Reshaping a nanobody against asparagine synthetase B, one mutation at a time

The target is an asparagine synthetase B family protein from Bacillus cereus, possibly a single domain of it. Enzymes of this family make asparagine from aspartate.

Target sequence: MCGIAGWIDWSKDLSHEQETLKKMTDAIIHRGPDAEGHWFSKRAALGHRRLIVIDPEGGLQPMLYKDGNDTIGLTFNGEIYNYQELRKELEEKGHKFQTKSDTEVLLHAYLEWQEDCVQHLNGIFAFGIWDERFGKLMLGRDHLGVKPLFFAQRGSAILFGSELKVLLSHPFVDAEVDKEGLSEI

The binder is a nanobody, a single antibody domain that reaches its target mainly through three loops, CDR1, CDR2 and CDR3.

Starting binder sequence: QVQLVESGGGLVQAGGSLRLSCAASGSLYSVTYRGWYRQAPGKERELVAAIYDDGSTEYADSVKGRFTISRDNAKNTVYLQMNSLKPEDTAVYYCNFIDTRRNGPVINGNNYWGKGTPVTVSS

A model of the two together, with the target as the first chain:
Amino acid sequence: MCGIAGWIDWSKDLSHEQETLKKMTDAIIHRGPDAEGHWFSKRAALGHRRLIVIDPEGGLQPMLYKDGNDTIGLTFNGEIYNYQELRKELEEKGHKFQTKSDTEVLLHAYLEWQEDCVQHLNGIFAFGIWDERFGKLMLGRDHLGVKPLFFAQRGSAILFGSELKVLLSHPFVDAEVDKEGLSEI
Amino acid sequence: QVQLVESGGGLVQAGGSLRLSCAASGSLYSVTYRGWYRQAPGKERELVAAIYDDGSTEYADSVKGRFTISRDNAKNTVYLQMNSLKPEDTAVYYCNFIDTRRNGPVINGNNYWGKGTPVTVSS
Repeated sequence: MCGIAGWIDWSKDLSHEQETLKKMTDAIIHRGPDAEGHWFSKRAALGHRRLIVIDPEGGLQPMLYKDGNDTIGLTFNGEIYNYQELRKELEEKGHKFQTKSDTEVLLHAYLEWQEDCVQHLNGIFAFGIWDERFGKLMLGRDHLGVKPLFFAQRGSAILFGSELKVLLSHPFVDAEVDKEGLSEI
Repeated sequence: QVQLVESGGGLVQAGGSLRLSCAASGSLYSVTYRGWYRQAPGKERELVAAIYDDGSTEYADSVKGRFTISRDNAKNTVYLQMNSLKPEDTAVYYCNFIDTRRNGPVINGNNYWGKGTPVTVSS
């Protein structure tokens, strides 16, 4: 069981917002009491909680891909059942992999197909991707909705998380005023 | 493909006025943020004014009372009325839209920038 958290703000520098992201990932500590990961970009703060019973080869999240001076960051909760077939297809298209994790397969699927990458996935998942190259956010969830994902949009900001309380831990969210603006994907 | 095009810049004497326009073309879905930014030579791009989906506005302290942001949602346009211009307002002015699209279980947030329109305020 894992959990994800994220905060994007196109108008604010988030690179020093460690306390806020910590509160967001602490809200889902029960999903992953063993470990947490944080990644900060100027416009994004991504978080992950995990149960370490898991996969040491692909273990660290958010998972990062470096493209020159730009980074693509992925936070992911799920399983991609067809990841072996996808990995082979992406290798044939020239992608190079550093791990055997289905998380990395999703990252490269995004690099190849962008928002259309979800059409290629067979699995249960919730994820957020911040792409510094274009200043773009993608949130995706499996069609059946097995893995939870909530989001809120406020002006130049988007918040997301595996549970509503991730969003409620953020200072921009007032539960009494913002309930109508909070959504499950 | 979304393109933003600024217009209305130019040379103006101190104390004068200019009105900037920024028109968006292409497919937009839910624009929750429209902003004007400026960049003077050798400086970082800075926020000048923003207008949010609910109509609320935000201004840099240096332009409060002199500049007014407004929008026309039907034309996908944002405006910046600049009055009482000062030489310190000299910069290239950029517009910025944030557009969010939901397609079933996928949310995409996109940040679009215009190419800029130069404004020069002579003393």

Residues are numbered sequentially along each chain, not by an antibody scheme. The structures are computed models, and every effect on binding reported here likewise comes from a computed score of the interface, not from an experiment.

The site on the target centers on a strand running from G135 to R141. Beside it lie helix residues E115 and V118, strand residues F151 and Q153, and loops containing W10, S11, H143, G155, S156 and I185. The surface is mixed: nonpolar patches, a few charges and exposed backbone. In the starting model, the binder's CDR3 lies along the strand, and the backbones of P105, I107 and G109 hydrogen-bond with those of target R141, L139 and L137. V106 sits against V118 and M138. In CDR1, T32 hydrogen-bonds to Q153 and Y33 rests on G155 and S156, while Y52 in CDR2 also touches G155.

The first design carries two CDR3 mutations, T to S at position 100 and G to S at position 104. Together they seem to diminish affinity, and by a large predicted margin. T100 had hydrogen-bonded to target Q153, while G104 had no lasting contact. The variant's placement on the target is too uncertain to compare contacts, so the model does not show which mutation matters or why.

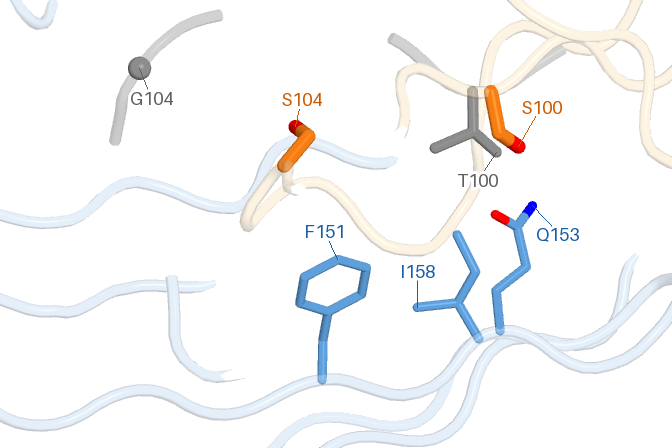
T100S and G104S laid onto the earlier design's pose, with the old side chains in gray, the new ones in orange and target residues F151, Q153 and I158 in blue. Each close-up shows one of several predicted models, with close polar atoms joined by dashes; only those that persist from model to model count as bonds in the text.

The next design changes V to F at position 106, in the middle of CDR3. Introducing this mutation into the binder is predicted to lower its affinity for the target greatly. V106 had packed against V118 and M138. Phenylalanine is also nonpolar but much larger, so a likely reason is that the space there is too small for it, although the variant's pose is again unreliable.

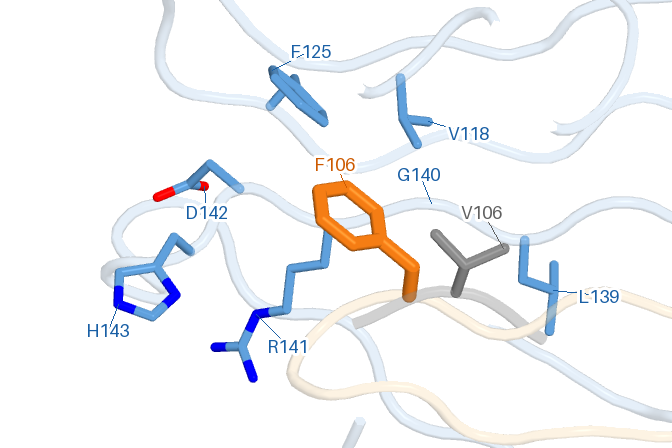
V106F, drawn with target residues V118, L139, R141 and H143 among its neighbors.

In CDR2, the mutation is Y to Q at position 52. It seems that the Y52Q variant binds the target far more strongly than the running best, as modelled, and it is carried forward. Y52 had only packed on G155. Q52 keeps that contact, and its side chain adds a hydrogen bond to the G155 backbone. A polar side chain perhaps suits this exposed loop better than a bulky aromatic one.

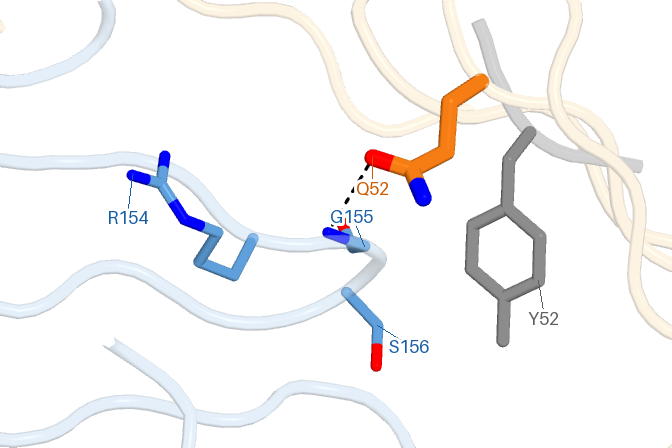
Y52Q, drawn with target residues R154, G155 and S156.

Two CDR3 positions change in the following design: I to G at 98 and V to N at 106. In the event of this pair, affinity for the target will probably decrease, and by a lot. I98 had covered W10 and S156, and V106 had faced V118 and M138. Glycine has no side chain to offer, and asparagine is polar where the neighbors are greasy. Both losses could contribute, but the pose is uncertain and the pair cannot be separated.

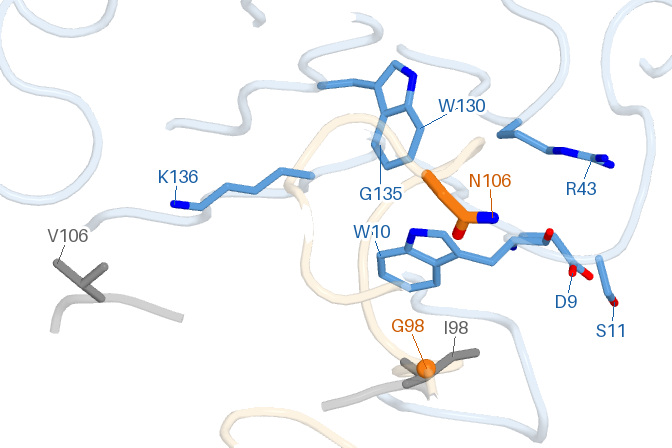
I98G and V106N laid onto the earlier design's pose, drawn with target residues W10, S11, G135 and K136 among others.

Next comes N to V at position 108, close to the target's E115. In terms of binding the target, N108V presumably makes the binder superior to the best design so far, which it replaces. N108 had made only slight contact with E115, L137 and M138, whereas V108 packs on E115 and K136. The gain probably reflects better use of nonpolar surface, including the carbon-rich parts of those two charged side chains.

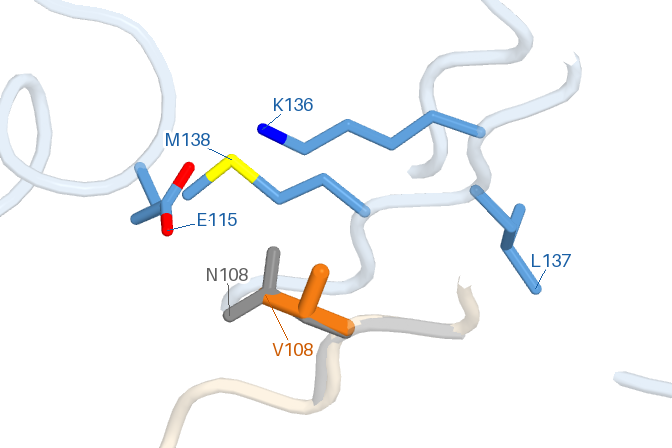
N108V, drawn with target residues E115, K136, L137 and M138.

The next design pairs Y to D at position 33 with T to N at position 100. Together they seem to diminish affinity severely, according to the prediction. D33 still touches G155 and S156 and even gains a hydrogen bond to the S156 backbone. N100 keeps the hydrogen bond to Q153 but loses its packing there, and T32 loses its own bond to Q153. These modest changes do not fully explain so large a drop.

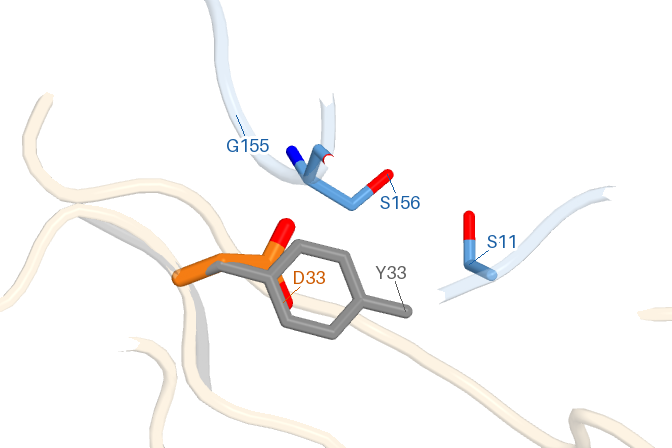
Y33D, drawn with target residues S11, G155 and S156.

Position 32 now changes from T to N, together with I to R at position 98. Introducing the two into the binder is predicted to lower its affinity for the target. T32 had hydrogen-bonded to Q153 and to the G155 backbone, but N32 scarcely meets Q153. R98 still packs on W10 but leaves S156, and the contacts of Y33 and Q52 with this loop vanish too. The CDR1 side of the interface appears to loosen, though either mutation could be responsible.

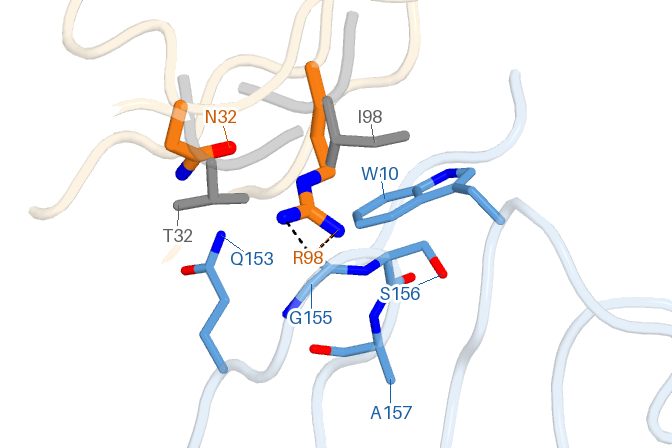
I98R and T32N, drawn with target residues W10, Q153, G155 and S156 among others.

Another design combines Q to E at position 52 with P to L at position 105. It seems that this variant binds the target about as strongly as the running best, by the same computed measure, so neither mutation is kept. E52 still packs on G155 but lacks the hydrogen bond of Q52. L105 keeps the backbone bond with R141 and the packing on R141 and H143. The hydrogen bond from position 52 may therefore matter less than it first appeared, unless L105 compensates for it.

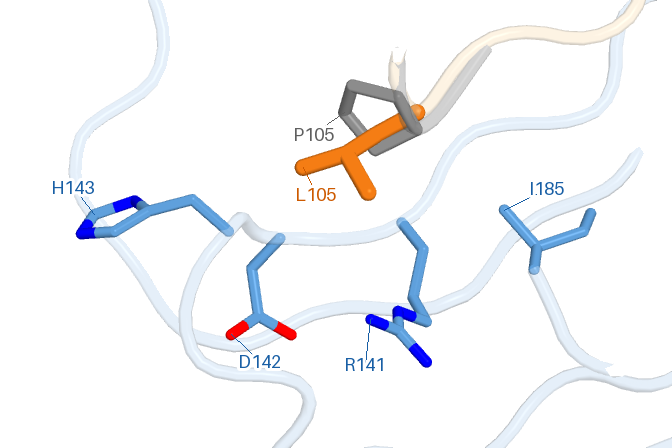
P105L, drawn with target residues R141, D142, H143 and I185.

Position 108 returns, this time with V to D. In the event of V108D, affinity for the target will probably decrease sharply. The aspartate sits near E115, which is also negatively charged, and the salt bridge between the binder's R101 and E115 disappears. Repulsion between like charges is the probable cause.

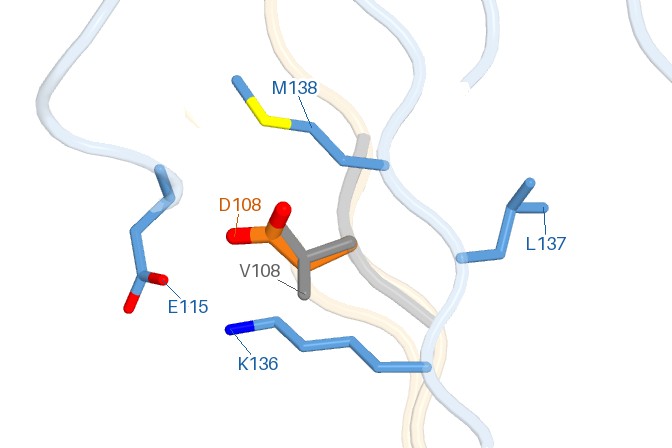
V108D, drawn with target residues E115, K136, L137 and M138.

The next design joins R to Y at position 101 with P to F at position 105. In terms of binding the target, the pair presumably makes the binder superior to the best design so far, and both mutations are carried forward. Y101 gives up the salt bridge with E115 and finds no lasting contact in its place. F105 keeps the backbone bond with R141 and packs on H143, while the neighboring R102 now reaches F151. Extra aromatic contact may outweigh the lost charge pair, but the two mutations are not tested apart.

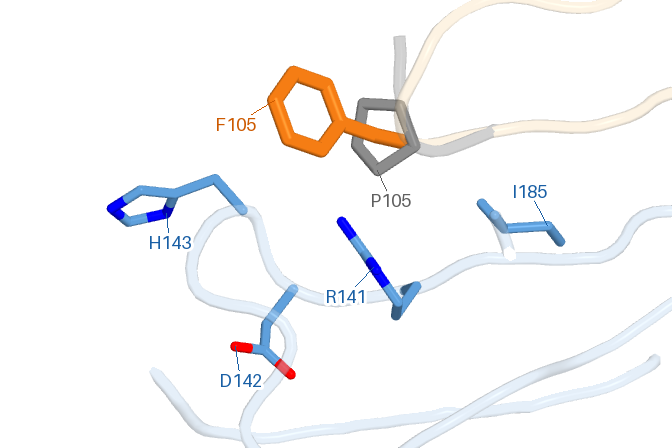
P105F, drawn with target residues R141, D142, H143 and I185.

Two more CDR3 residues become threonine: I to T at position 107 and N to T at position 111. The pair seems to diminish affinity, on the model's estimate. T107 keeps its backbone pairing with L139 but no longer touches I185, and T111 loses G135. T32 also loses several contacts, while Q52 regains its hydrogen bond to G155. Replacing isoleucine with a smaller, more polar residue probably weakens the nonpolar contact, though N111T may share the blame.

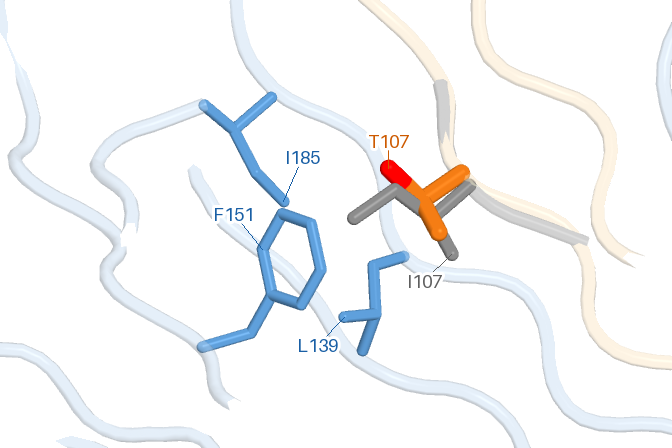
I107T, drawn with target residues L139, F151 and I185.

At position 105, F now changes to W. Introducing F105W into the binder is predicted to keep its affinity for the target, and the phenylalanine stays. W105 retains the backbone bond with R141 and adds packing on R141 and I185, but R102 moves from F151 to I185. The gains and losses may roughly cancel.

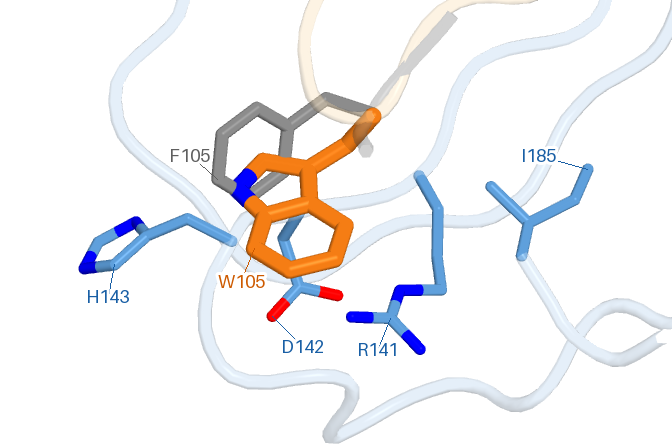
F105W, drawn with target residues R141, D142, H143 and I185.

The following design changes G to F at position 109 and N to G at position 111. It seems that this variant binds the target more strongly than the running best, again as a prediction, and it becomes the best design so far. F109 keeps the backbone bond with L137 and adds a broad nonpolar contact with W10, L137, L139, F151 and I158. G111 gives up packing on W10 but forms a backbone hydrogen bond with G135. Some T32 contacts are lost, while Y37 gains S11. The large aromatic surface is a plausible source of the gain, but G111 may help as well.

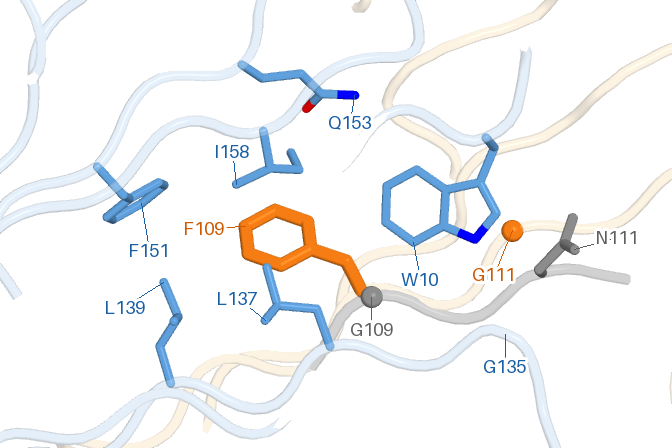
G109F and N111G, drawn with target residues W10, G135, L137, L139, F151 and I158 among others.

Position 108 is tested again, with V to K. In the event of V108K, affinity for the target will probably stay put, and the valine is retained. K108 forms a salt bridge with E115 but no longer touches M138, so a charge attraction may be offsetting a lost nonpolar contact.

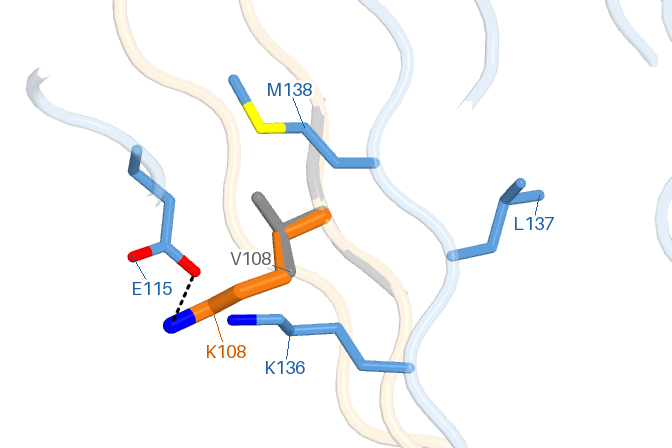
V108K, drawn with target residues E115, K136, L137 and M138.

In CDR1, Y changes to M at position 33. In terms of binding the target, Y33M presumably makes the binder inferior to the best design so far. M33 still packs on G155 and S156, and Y37 merely trades its hydrogen bond with S11 for one with S156. The listed contacts hardly account for the loss, though methionine does lack tyrosine's aromatic ring and hydroxyl.

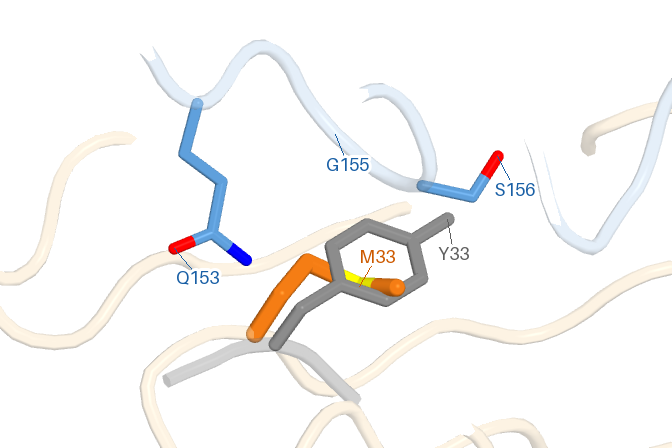
Y33M, drawn with target residues Q153, G155 and S156.

A third replacement for the valine at position 108 is V to L. It seems to leave affinity intact, by prediction, and is not adopted. L108 packs on E115 and M138 but leaves K136, so a slightly larger nonpolar side chain apparently does the same job.

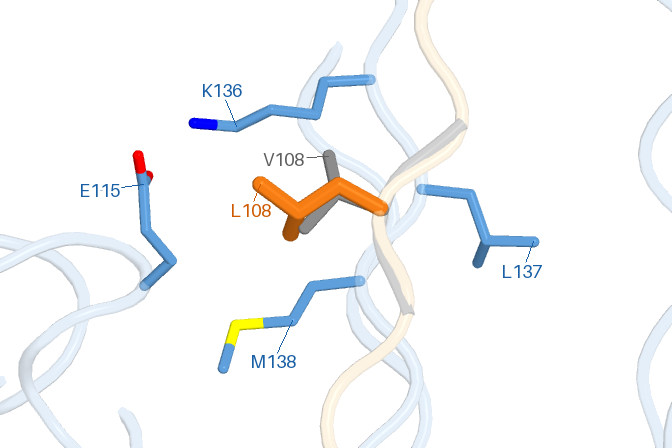
V108L, drawn with target residues E115, K136, L137 and M138.

Finally, F to W at position 105 is tried once more, now alongside F109 and G111. Introducing it into the binder is again predicted to keep its affinity for the target. W105 holds every contact of F105 and adds I185, yet this brings no clear advantage.

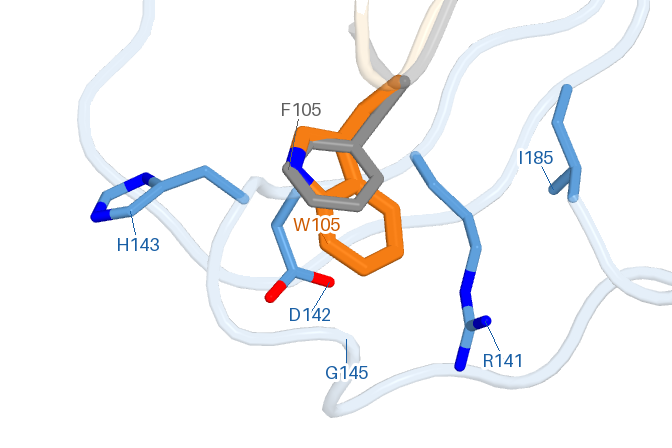
F105W in the later design, drawn with target residues R141, D142, H143, G145 and I185.

The overall best is therefore the design that gained G109F and N111G. It differs from the starting binder by Y52Q, N108V, R101Y, P105F, G109F and N111G, and its predicted affinity is far higher.

Final binder sequence: QVQLVESGGGLVQAGGSLRLSCAASGSLYSVTYRGWYRQAPGKERELVAAIQDDGSTEYADSVKGRFTISRDNAKNTVYLQMNSLKPEDTAVYYCNFIDTYRNGFVIVFNGYWGKGTPVTVSS

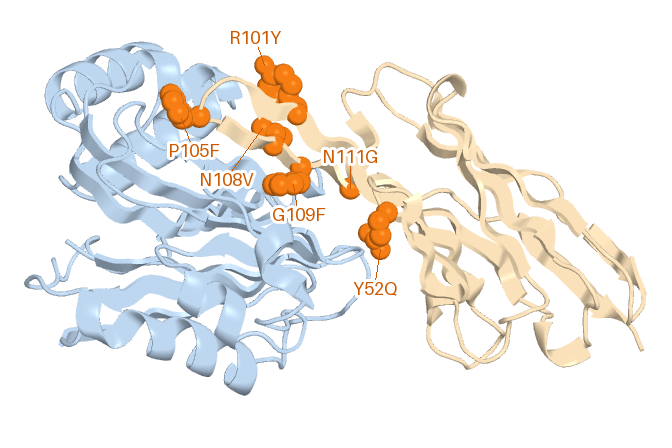
The whole final complex, with the target in pale blue, the binder in pale orange and the side chains that differ from the start shown as orange spheres.

What the predictions favor is a CDR3 that pairs with the target strand through its backbone and fills the nonpolar surface around it. Position 106 needs a compact nonpolar residue such as valine: phenylalanine alone is strongly disfavored, and asparagine fails in company with I98G. Position 107 probably wants isoleucine, and position 98 a nonpolar side chain to cover W10, though the evidence for both comes from paired mutations. Position 109 appears to reward a large aromatic residue, with glycine at 111 as its tested partner. At 105, phenylalanine and tryptophan serve equally well. Position 108 accepts valine, leucine or lysine, but a negative charge beside E115 should be avoided. In CDR1, tyrosine at 33 is preferred to methionine, and T32 is best left alone, with the caution that its only test was a joint one. At 52, glutamine is favored over tyrosine, although the final model shows no lasting contact from it, so the reason for its benefit remains open.